The target is the probable chemoreceptor glutamine deamidase CheD, from Pseudomonadota: MIRPLHPVEIFLQPGDHYFADRDTRIRTVLGSCVSMTFWHPQLLVGGMCHYMLPERGGERREGDWPAPDGRYADEAIALLMKKMDAVGASHKEYQVKLFGGGNMFPETNKNMNVMSQVGSRNVQAARRLAKQHGFTCVAEHLGDIGHRNVIFEVWSGEVWVKHTNVVSIAGLEPLNRRLG

The starting binder is a nanobody of 125 residues: QVQLQESGGGLVQAGGSLRLSCTTSGFTGTLDIMSWFRQAPGEEREFVGAIMVVGGFTYYADSVKGRFTISRDNAKNTFYLQMNSLKTEDTAVYYCAAIFWGRLPDGDGVLVMYWGQGTQVTVSS

Backbone model:
């Protein structure tokens, strides 16, 4: 696929989603959050989300539903699926890739399992929802410790990942540093 | 120059309550997560709880769940750890830590963690 001369650059914040054509590159950075990429290999369109939790808590009541919110996996996927529906192709034709779900805390801390559960529940949600909606996941880079920079190039469907396994503090190491 | 300062530590009897504050200054990025940790003498640093600032979601270690509550004062960039039903096992130096979400000039995103100096909490029997 030919890279555009002047790509449109999109950076997703937590809770954002974006759906674009082959002129676009979409980036984000993930700790415990998860991004899913959706790419159509013939139409050269695709989308990306950055969700924080699998789903809202609480019971839905008839006639009093909130507007969709990309901070929740099920709602982020629904928002992207509306964009796919507008293009007119079957969502079975999209390739899906999954990224994130990491743990930002060092393993040397007690109770680190609590924060790893946040990441793992988000990972489980991505897999469940992709299967539920008939998407085929073709690649994953999930879990572990640290954060990921993710770049999705819509013109090629390629996703680039830089995974940093150790949380860094503003240059110098922090545990034995004086404040000031 | 990001700075985190804990306050509100002290001596309290078992069964009592104490409220810690973490005040943040010098931010150049978006605050993503504010966390509380603690460390007793001779022990490894232990995760206590965290709040994800964007969504307001809170997470707690099992040992403090139901007794400790994290909250935020949006007007002052101050975060609180409310500690109720305190036990002698809660005796420790308590630290706040902040994870900031930002972008470097080369376009990469970055998540950076900063730590406070700590405040002593002593629970007497």
């Amino acid at each position: 696929m030919i890279r555009p001369l002047h790509p449109v650059e999109i950076f997703l914040q937590p809770g954002d989603h974006y759906f674009a054509d082959r002129d676009t590159r979409i980036r984000t950075v993930l700790g415990s959050c998860v991004s899913m990429t959706f790419w159509h290999p013939q139409l050269l369109v695709g989308g990306m989300c950055h969700y924080m939790l699998p789903e809202r808590g609480g019971e839905r009541r008839e006639g009093d539903w909130p507007a969709p919110d990309g901070r929740y996996a099920d709602e982020a996927i629904a928002l992207l699926m509306k964009k796919m529906d507008a293009v007119g192709a079957s969502h079975k034709e999209y390739q899906v890739k999954l990224f994130g779900g990491g743990n930002m805390f060092p393993e040397t801390n007690k109770n680190m399992n609590v924060m790893s559960q946040v990441g793992s529940r988000n990972v489980q949600a991505a897999r469940r929802l992709a299967k539920q909606h008939g998407f085929t996941c073709v690649a994953e880079h999930l879990g572990d410790i640290g954060h990921r920079n993710v770049i999705f190039e819509v013109w090629s469907g390629e996703v680039w990942v830089k995974h940093t396994n150790v949380v860094s503090i503003a240059g110098l190491e922090p545990l034995n540093r004086r404040l000031g | 120059q990001v700075q985190l300062q804990e306050s509100g530590g002290g001596l309290v009897q078992a069964g009592g309550s104490l409220r810690l504050s973490c005040t943040t200054s010098g931010f150049t990025g978006t605050l993503d997560i504010m966390s509380w940790f603690r460390q007793a003498p001779g022990e490894e640093r232990e995760f206590v709880g965290a709040i994800m600032v964007v969504g307001g979601f809170t997470y707690y270690a099992d040992s403090v769940k139901g007794r400790f509550t994290i909250s935020r004062d949006n007007a002052k960039n101050t975060f609180y750890l409310q500690m109720n039903s305190l036990k002698t096992e809660d005796t420790a130096v308590y630290y706040c830590a902040a994870i900031f979400w930002g972008r470097l000039p080369d376009g990469d995103g970055v998540l950076v963690m900063y730590w406070g100096q700590g405040t002593q909490v002593t629970v007497s029997s």

The site combines nonpolar target residues, including Val29, Met104, Phe105 and Met115, with charged ones such as Arg27 and Lys162. The nanobody meets it with its framework and its binding loops CDR2 and CDR3. Numbering is sequential along each chain and follows no antibody scheme. All structures, and all verdicts on whether binding rises, falls or holds, are computed rather than measured. Each mutant is made from the running best, initially the starting binder, and compared with it.

Problem. In CDR2, Val54 rests against target Met52 and Arg71. In CDR3, the backbone of Gly109 hydrogen-bonds to target Asn149. How would you characterise the predicted binding outcome of p.Val54Ile with p.Gly109Ser?

Solution. Impaired binding is predicted. No reliable pose emerges, so contacts cannot explain the decline, and neither mutation can be blamed alone.

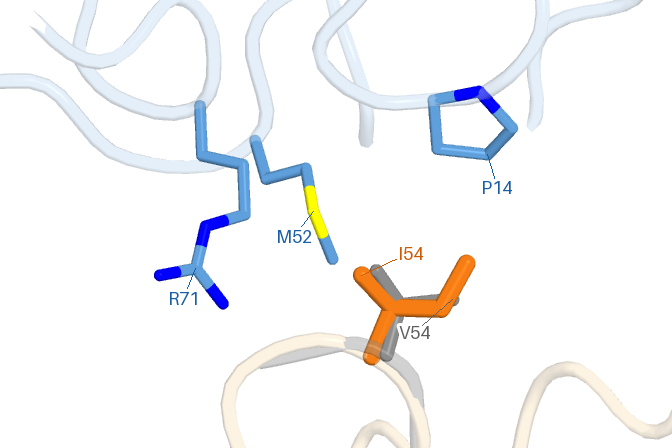
The p.Val54Ile mutation is overlaid on the earlier pose, with the old side chain gray, the new one orange, and target Pro14, Met52 and Arg71 blue. Here and below, any dashes link polar atoms that lie close in one sampled model; the description keeps to bonds found in a majority of the models.

Problem. In CDR2, Phe57 touches target Leu53, and Tyr59 touches target Val118. What do p.Phe57Leu and p.Tyr59Trp together do to predicted affinity?

Solution. They reduce it, and the binder's placement is uncertain. One side chain shrinks while the other grows, and their effects cannot be separated here.

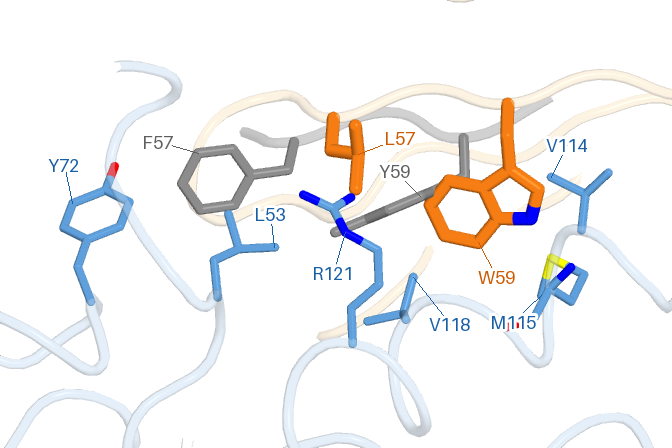
The p.Phe57Leu and p.Tyr59Trp mutations appear with target Leu53, Tyr72, Met115 and Val118.

Problem. In CDR3, Leu111 lies against target Met104 and His147, and Met113 against target Phe105 and Ile169. Is predicted binding lost with p.Leu111Tyr plus p.Met113Asp?

Solution. Yes, it declines, with no dependable pose. Placing a charged aspartate beside nonpolar groups may be costly, but this pair alone cannot establish that.

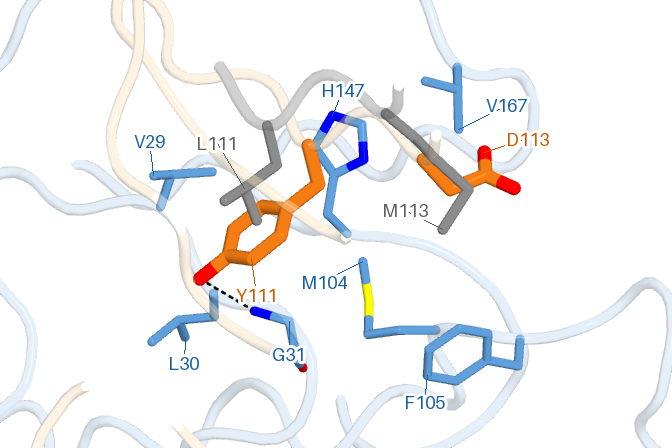
The p.Leu111Tyr and p.Met113Asp mutations appear with target Val29, Met104, Phe105 and His147.

Problem. Binder Gly109 has no side chain and reaches target Asn149 through its backbone. What is the predicted binding outcome of p.Gly109Tyr?

Solution. Modelled binding is impaired, and the complex is too uncertain to inspect. The loop may need glycine's small size or backbone freedom here.

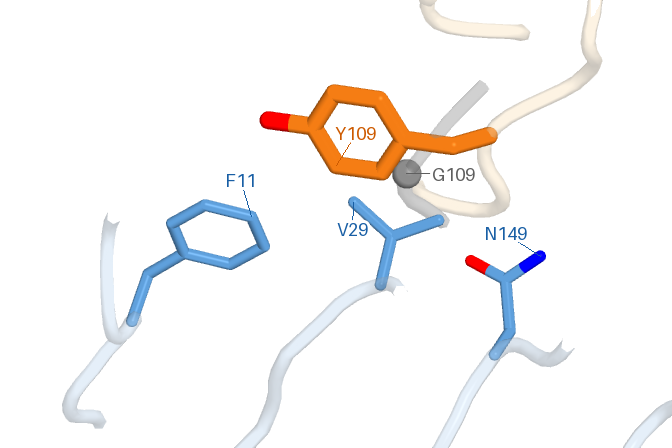
The p.Gly109Tyr mutation is shown with target Phe11, Val29 and Asn149.

Problem. Binder Phe57 sets an aromatic side chain against target Leu53. What does p.Phe57Val do to predicted affinity?

Solution. It leaves it about the same, and the mutation is not kept. Valine still touches target Leu53, suggesting that this contact does not require a ring.

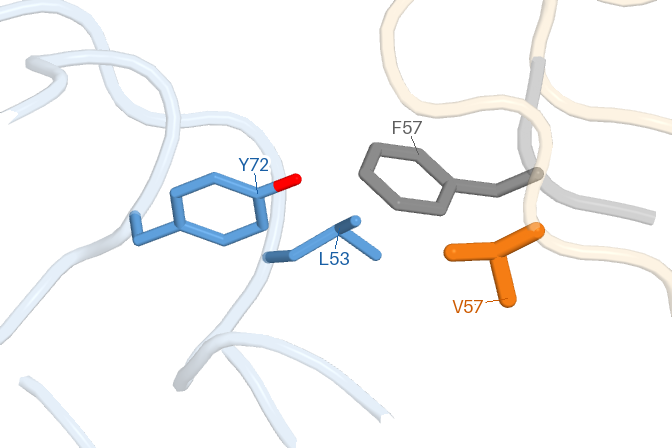
The p.Phe57Val mutation is shown with target Leu53 and Tyr72.

Problem. Binder Val54 sits against target Met52 and Arg71. Is predicted binding lost with p.Val54Thr?

Solution. Yes, it declines, and no trustworthy pose is found. Threonine resembles valine in shape but swaps a methyl group for a hydroxyl, so this position probably prefers a nonpolar surface.

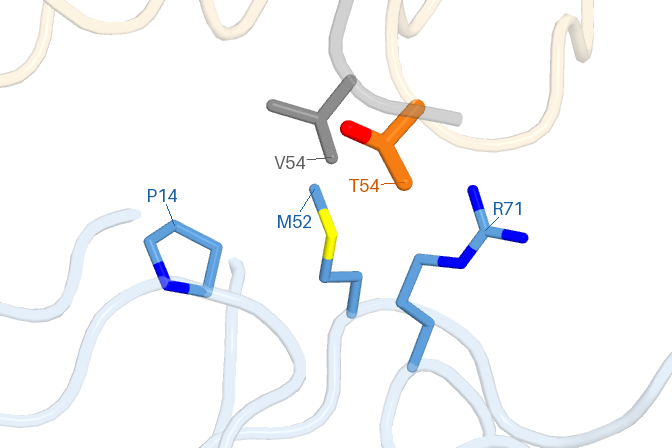
The p.Val54Thr mutation appears beside target Pro14, Met52 and Arg71.

Problem. Binder Tyr59 leans on target Val118. How would you characterise predicted binding after p.Tyr59Asn?

Solution. It is impaired. The new contacts cannot be read reliably, but a short, polar asparagine plausibly covers the target valine less well than a ring does.

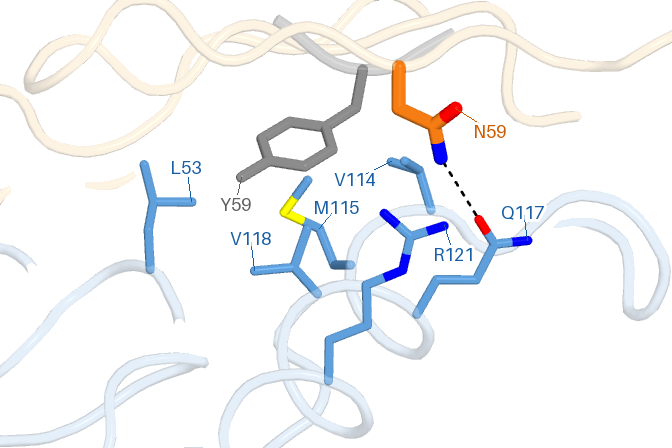
The p.Tyr59Asn mutation appears with target Val114, Met115, Gln117 and Val118.

Problem. In CDR3, Trp101 contacts target Pro14, Val29 and His50, and hydrogen-bonds to the backbone of that valine. What does p.Trp101Leu do to predicted affinity?

Solution. It leaves it roughly unchanged, so tryptophan stays. The pose shifts, and leucine settles against target Phe11 and Val29. This rearranged packing may offset the missing ring and hydrogen bond.

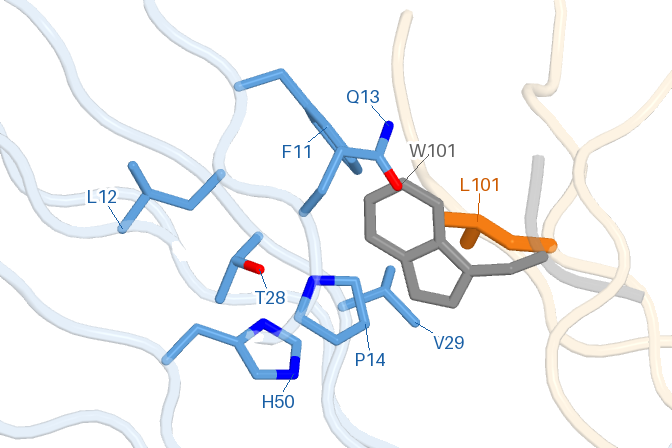
The p.Trp101Leu mutation is shown with target Phe11, Pro14, Val29 and His50.

Problem. In CDR3, Ile99 nestles against target Met104 and Phe105. Is predicted binding lost with p.Ile99Tyr?

Solution. Yes, it declines, leaving no convincing pose. Tyrosine may be too long, or its tip too polar, for this nonpolar spot.

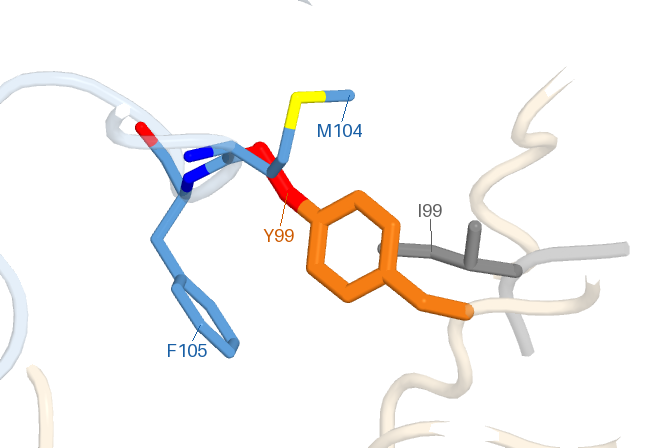
The p.Ile99Tyr mutation appears beside target Met104 and Phe105.

Problem. Binder Met113 touches target Phe105 and Ile169. What is the predicted binding outcome of p.Met113Leu?

Solution. Computed binding is essentially unchanged, and the starting binder remains the running best. Leucine contacts target Phe105 and Ser168. Elsewhere, binder Ile33 gains contact with target Phe105, and binder Trp115 with target Pro106. Either hydrophobic side chain seems adequate at position 113.

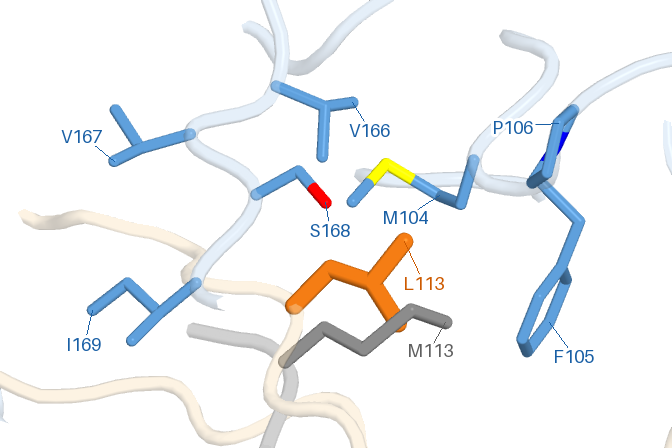
The p.Met113Leu mutation is shown with target Phe105, Pro106, Ser168 and Ile169.

Problem. Binder Leu111 contacts target Met104 and His147. What does p.Leu111Tyr alone do to predicted affinity?

Solution. It raises it greatly, and this mutant becomes the running best. Tyrosine keeps both partners and also reaches target Val29, Leu30 and Gly31, probably filling space that leucine leaves empty.

The pose shifts as well. In the framework, Glu46 loses its hydrogen bond to target Asn111. Binder Phe47 loses its backbone hydrogen bond to target Lys110 and trades contact with target Asn111 for Asn113. The gain also points to p.Met113Asp as the likely liability in the earlier pair.

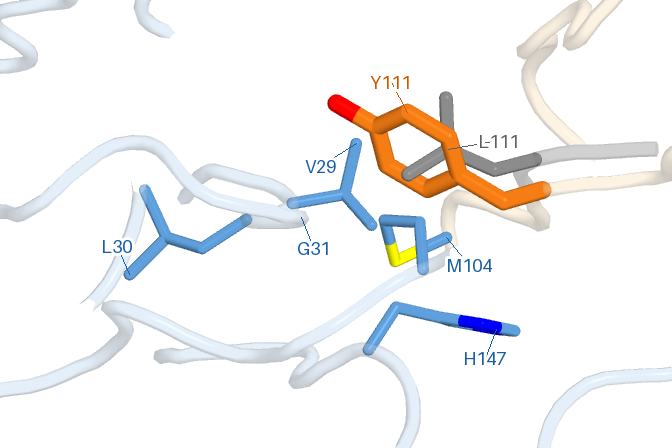
The p.Leu111Tyr mutation appears with target Val29, Leu30, Gly31, Met104 and His147.

Problem. In the binder now carrying Tyr111, Val54 still touches target Met52 and Arg71. Is predicted binding lost with p.Val54Phe?

Solution. No, a large gain is predicted, and Phe54 joins the running best. The ring retains both contacts and adds target Leu53 and Tyr72. A broad nonpolar face seems to suit this patch, consistent with threonine's poor showing.

Elsewhere, binder Glu46 regains its hydrogen bond to target Asn111, which binder Ala61 now touches too, and the binder's own Met52 meets target Val118. Binder Phe47 and Phe57 lose contact with target Asn113 and Tyr72, respectively.

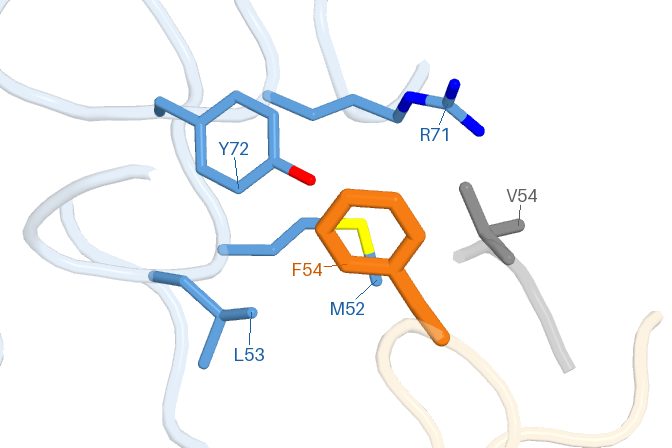
The p.Val54Phe mutation appears with target Met52, Leu53, Arg71 and Tyr72.

Problem. In CDR3, Val110 only grazes target Val29, His147 and Leu179. How would you characterise predicted binding after p.Val110Met?

Solution. It is about the same, so valine stays. Methionine reaches target Val167, while binder Gln117 loses contact with target Leu172. Position 110 may simply contribute little.

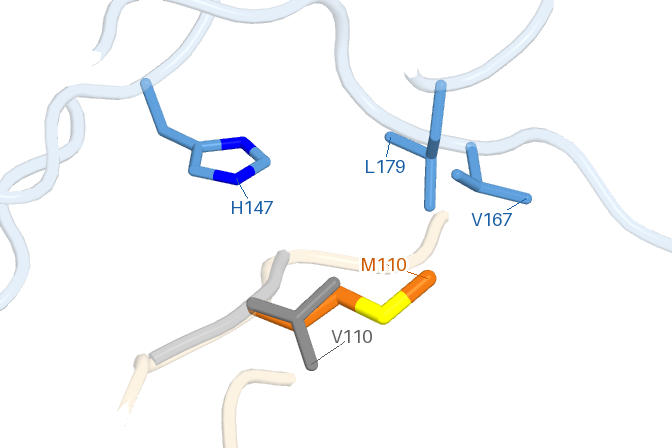
The p.Val110Met mutation is shown with target His147, Val167 and Leu179.

Problem. Binder Phe54 covers target Met52, Leu53, Arg71 and Tyr72, while binder Trp101 now meets target Phe11, Gln13, Pro14 and Val29. What do p.Phe54Ala and p.Trp101Leu together do to predicted affinity?

Solution. They reduce it sharply, and no reliable pose remains. Removing the ring at 54 is the likelier cause, since p.Trp101Leu alone is tolerated in the starting binder. The pose has since changed, however, so tryptophan may matter more now.

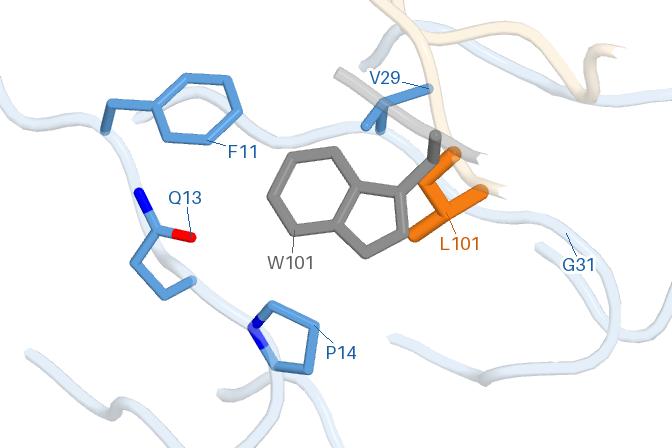
The p.Trp101Leu mutation is overlaid on the earlier pose, with target Phe11, Gln13, Pro14 and Val29.

Problem. In CDR3, Asp108 forms salt bridges with target Arg27 and Lys162 and touches target Asn149. Binder Val112 rests on target Ile169. Is predicted binding lost with p.Asp108Arg plus p.Val112Met?

Solution. Yes, it declines, and neither mutation is kept. Binder Met112 preserves the contact with target Ile169, but Arg108 loses the salt bridges and brings a positive charge near target Lys162. Binder Arg103 is no longer close to the like charge of target Arg27, and binder Gln117 parts from target Leu172. The charge reversal is the probable cause, though it is not tested alone.

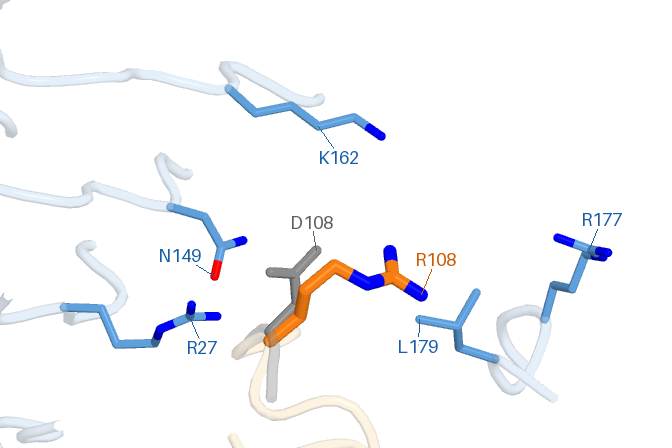
The p.Asp108Arg mutation appears with target Arg27, Asn149 and Lys162.

Problem. Binder Phe57 contacts target Leu53, and binder Ile99 contacts target Met104 and Phe105. What is the predicted binding outcome of p.Phe57Asp with p.Ile99Leu?

Solution. Improved binding is predicted, and both mutations enter the running best. Asp57 only brushes target Arg121, while Leu99 touches target Met104. These contacts do not readily explain the gain. Attraction to the arginine or a better fit of leucine is possible, but neither mutation can take the credit alone.

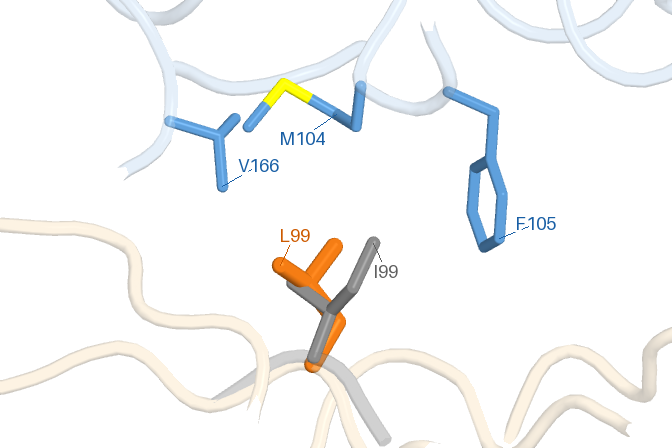
The p.Ile99Leu mutation is shown with target Met104, Phe105 and Val166.

The overall best carries p.Val54Phe, p.Phe57Asp, p.Ile99Leu and p.Leu111Tyr. Its interface is modelled with confidence, and it is predicted to bind far better than the starting binder.

Its sequence is: QVQLQESGGGLVQAGGSLRLSCTTSGFTGTLDIMSWFRQAPGEEREFVGAIMVFGGDTYYADSVKGRFTISRDNAKNTFYLQMNSLKTEDTAVYYCAALFWGRLPDGDGVYVMYWGQGTQVTVSS

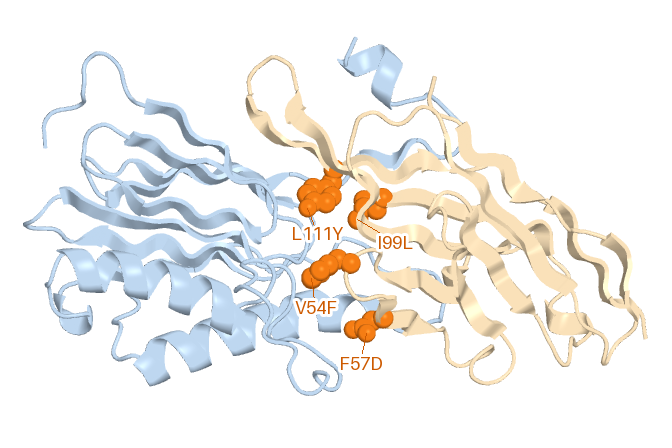
The whole final complex shows the target in pale blue and the binder in pale orange, with side chains that differ from the start as orange spheres.

Against this target, the predictions chiefly favor aromatic side chains at two binder positions. Phe54 spans target Met52, Leu53, Arg71 and Tyr72. Tyr111 lies against target Val29, Leu30, Met104 and His147, and in the final model hydrogen-bonds to the backbone of target Gly31.

They also favor keeping the binder's Tyr59 against target Val118, its Gly109 beside target Asn149, and probably its acidic Asp108 facing target Arg27 and Lys162. Medium-sized hydrophobic residues suit binder positions 99 and 113, near target Met104 and Phe105, while framework Phe37 and Phe47 supply further nonpolar contact. Binder positions 57 and 110 appear more forgiving, with Asp57 supported only in combination with Leu99.

The predictions argue against a small polar residue at binder position 54 or 59, a bulky ring at 99 or 109 and, on the weaker evidence of paired mutations, a positive charge at 108 or a negative one at 113.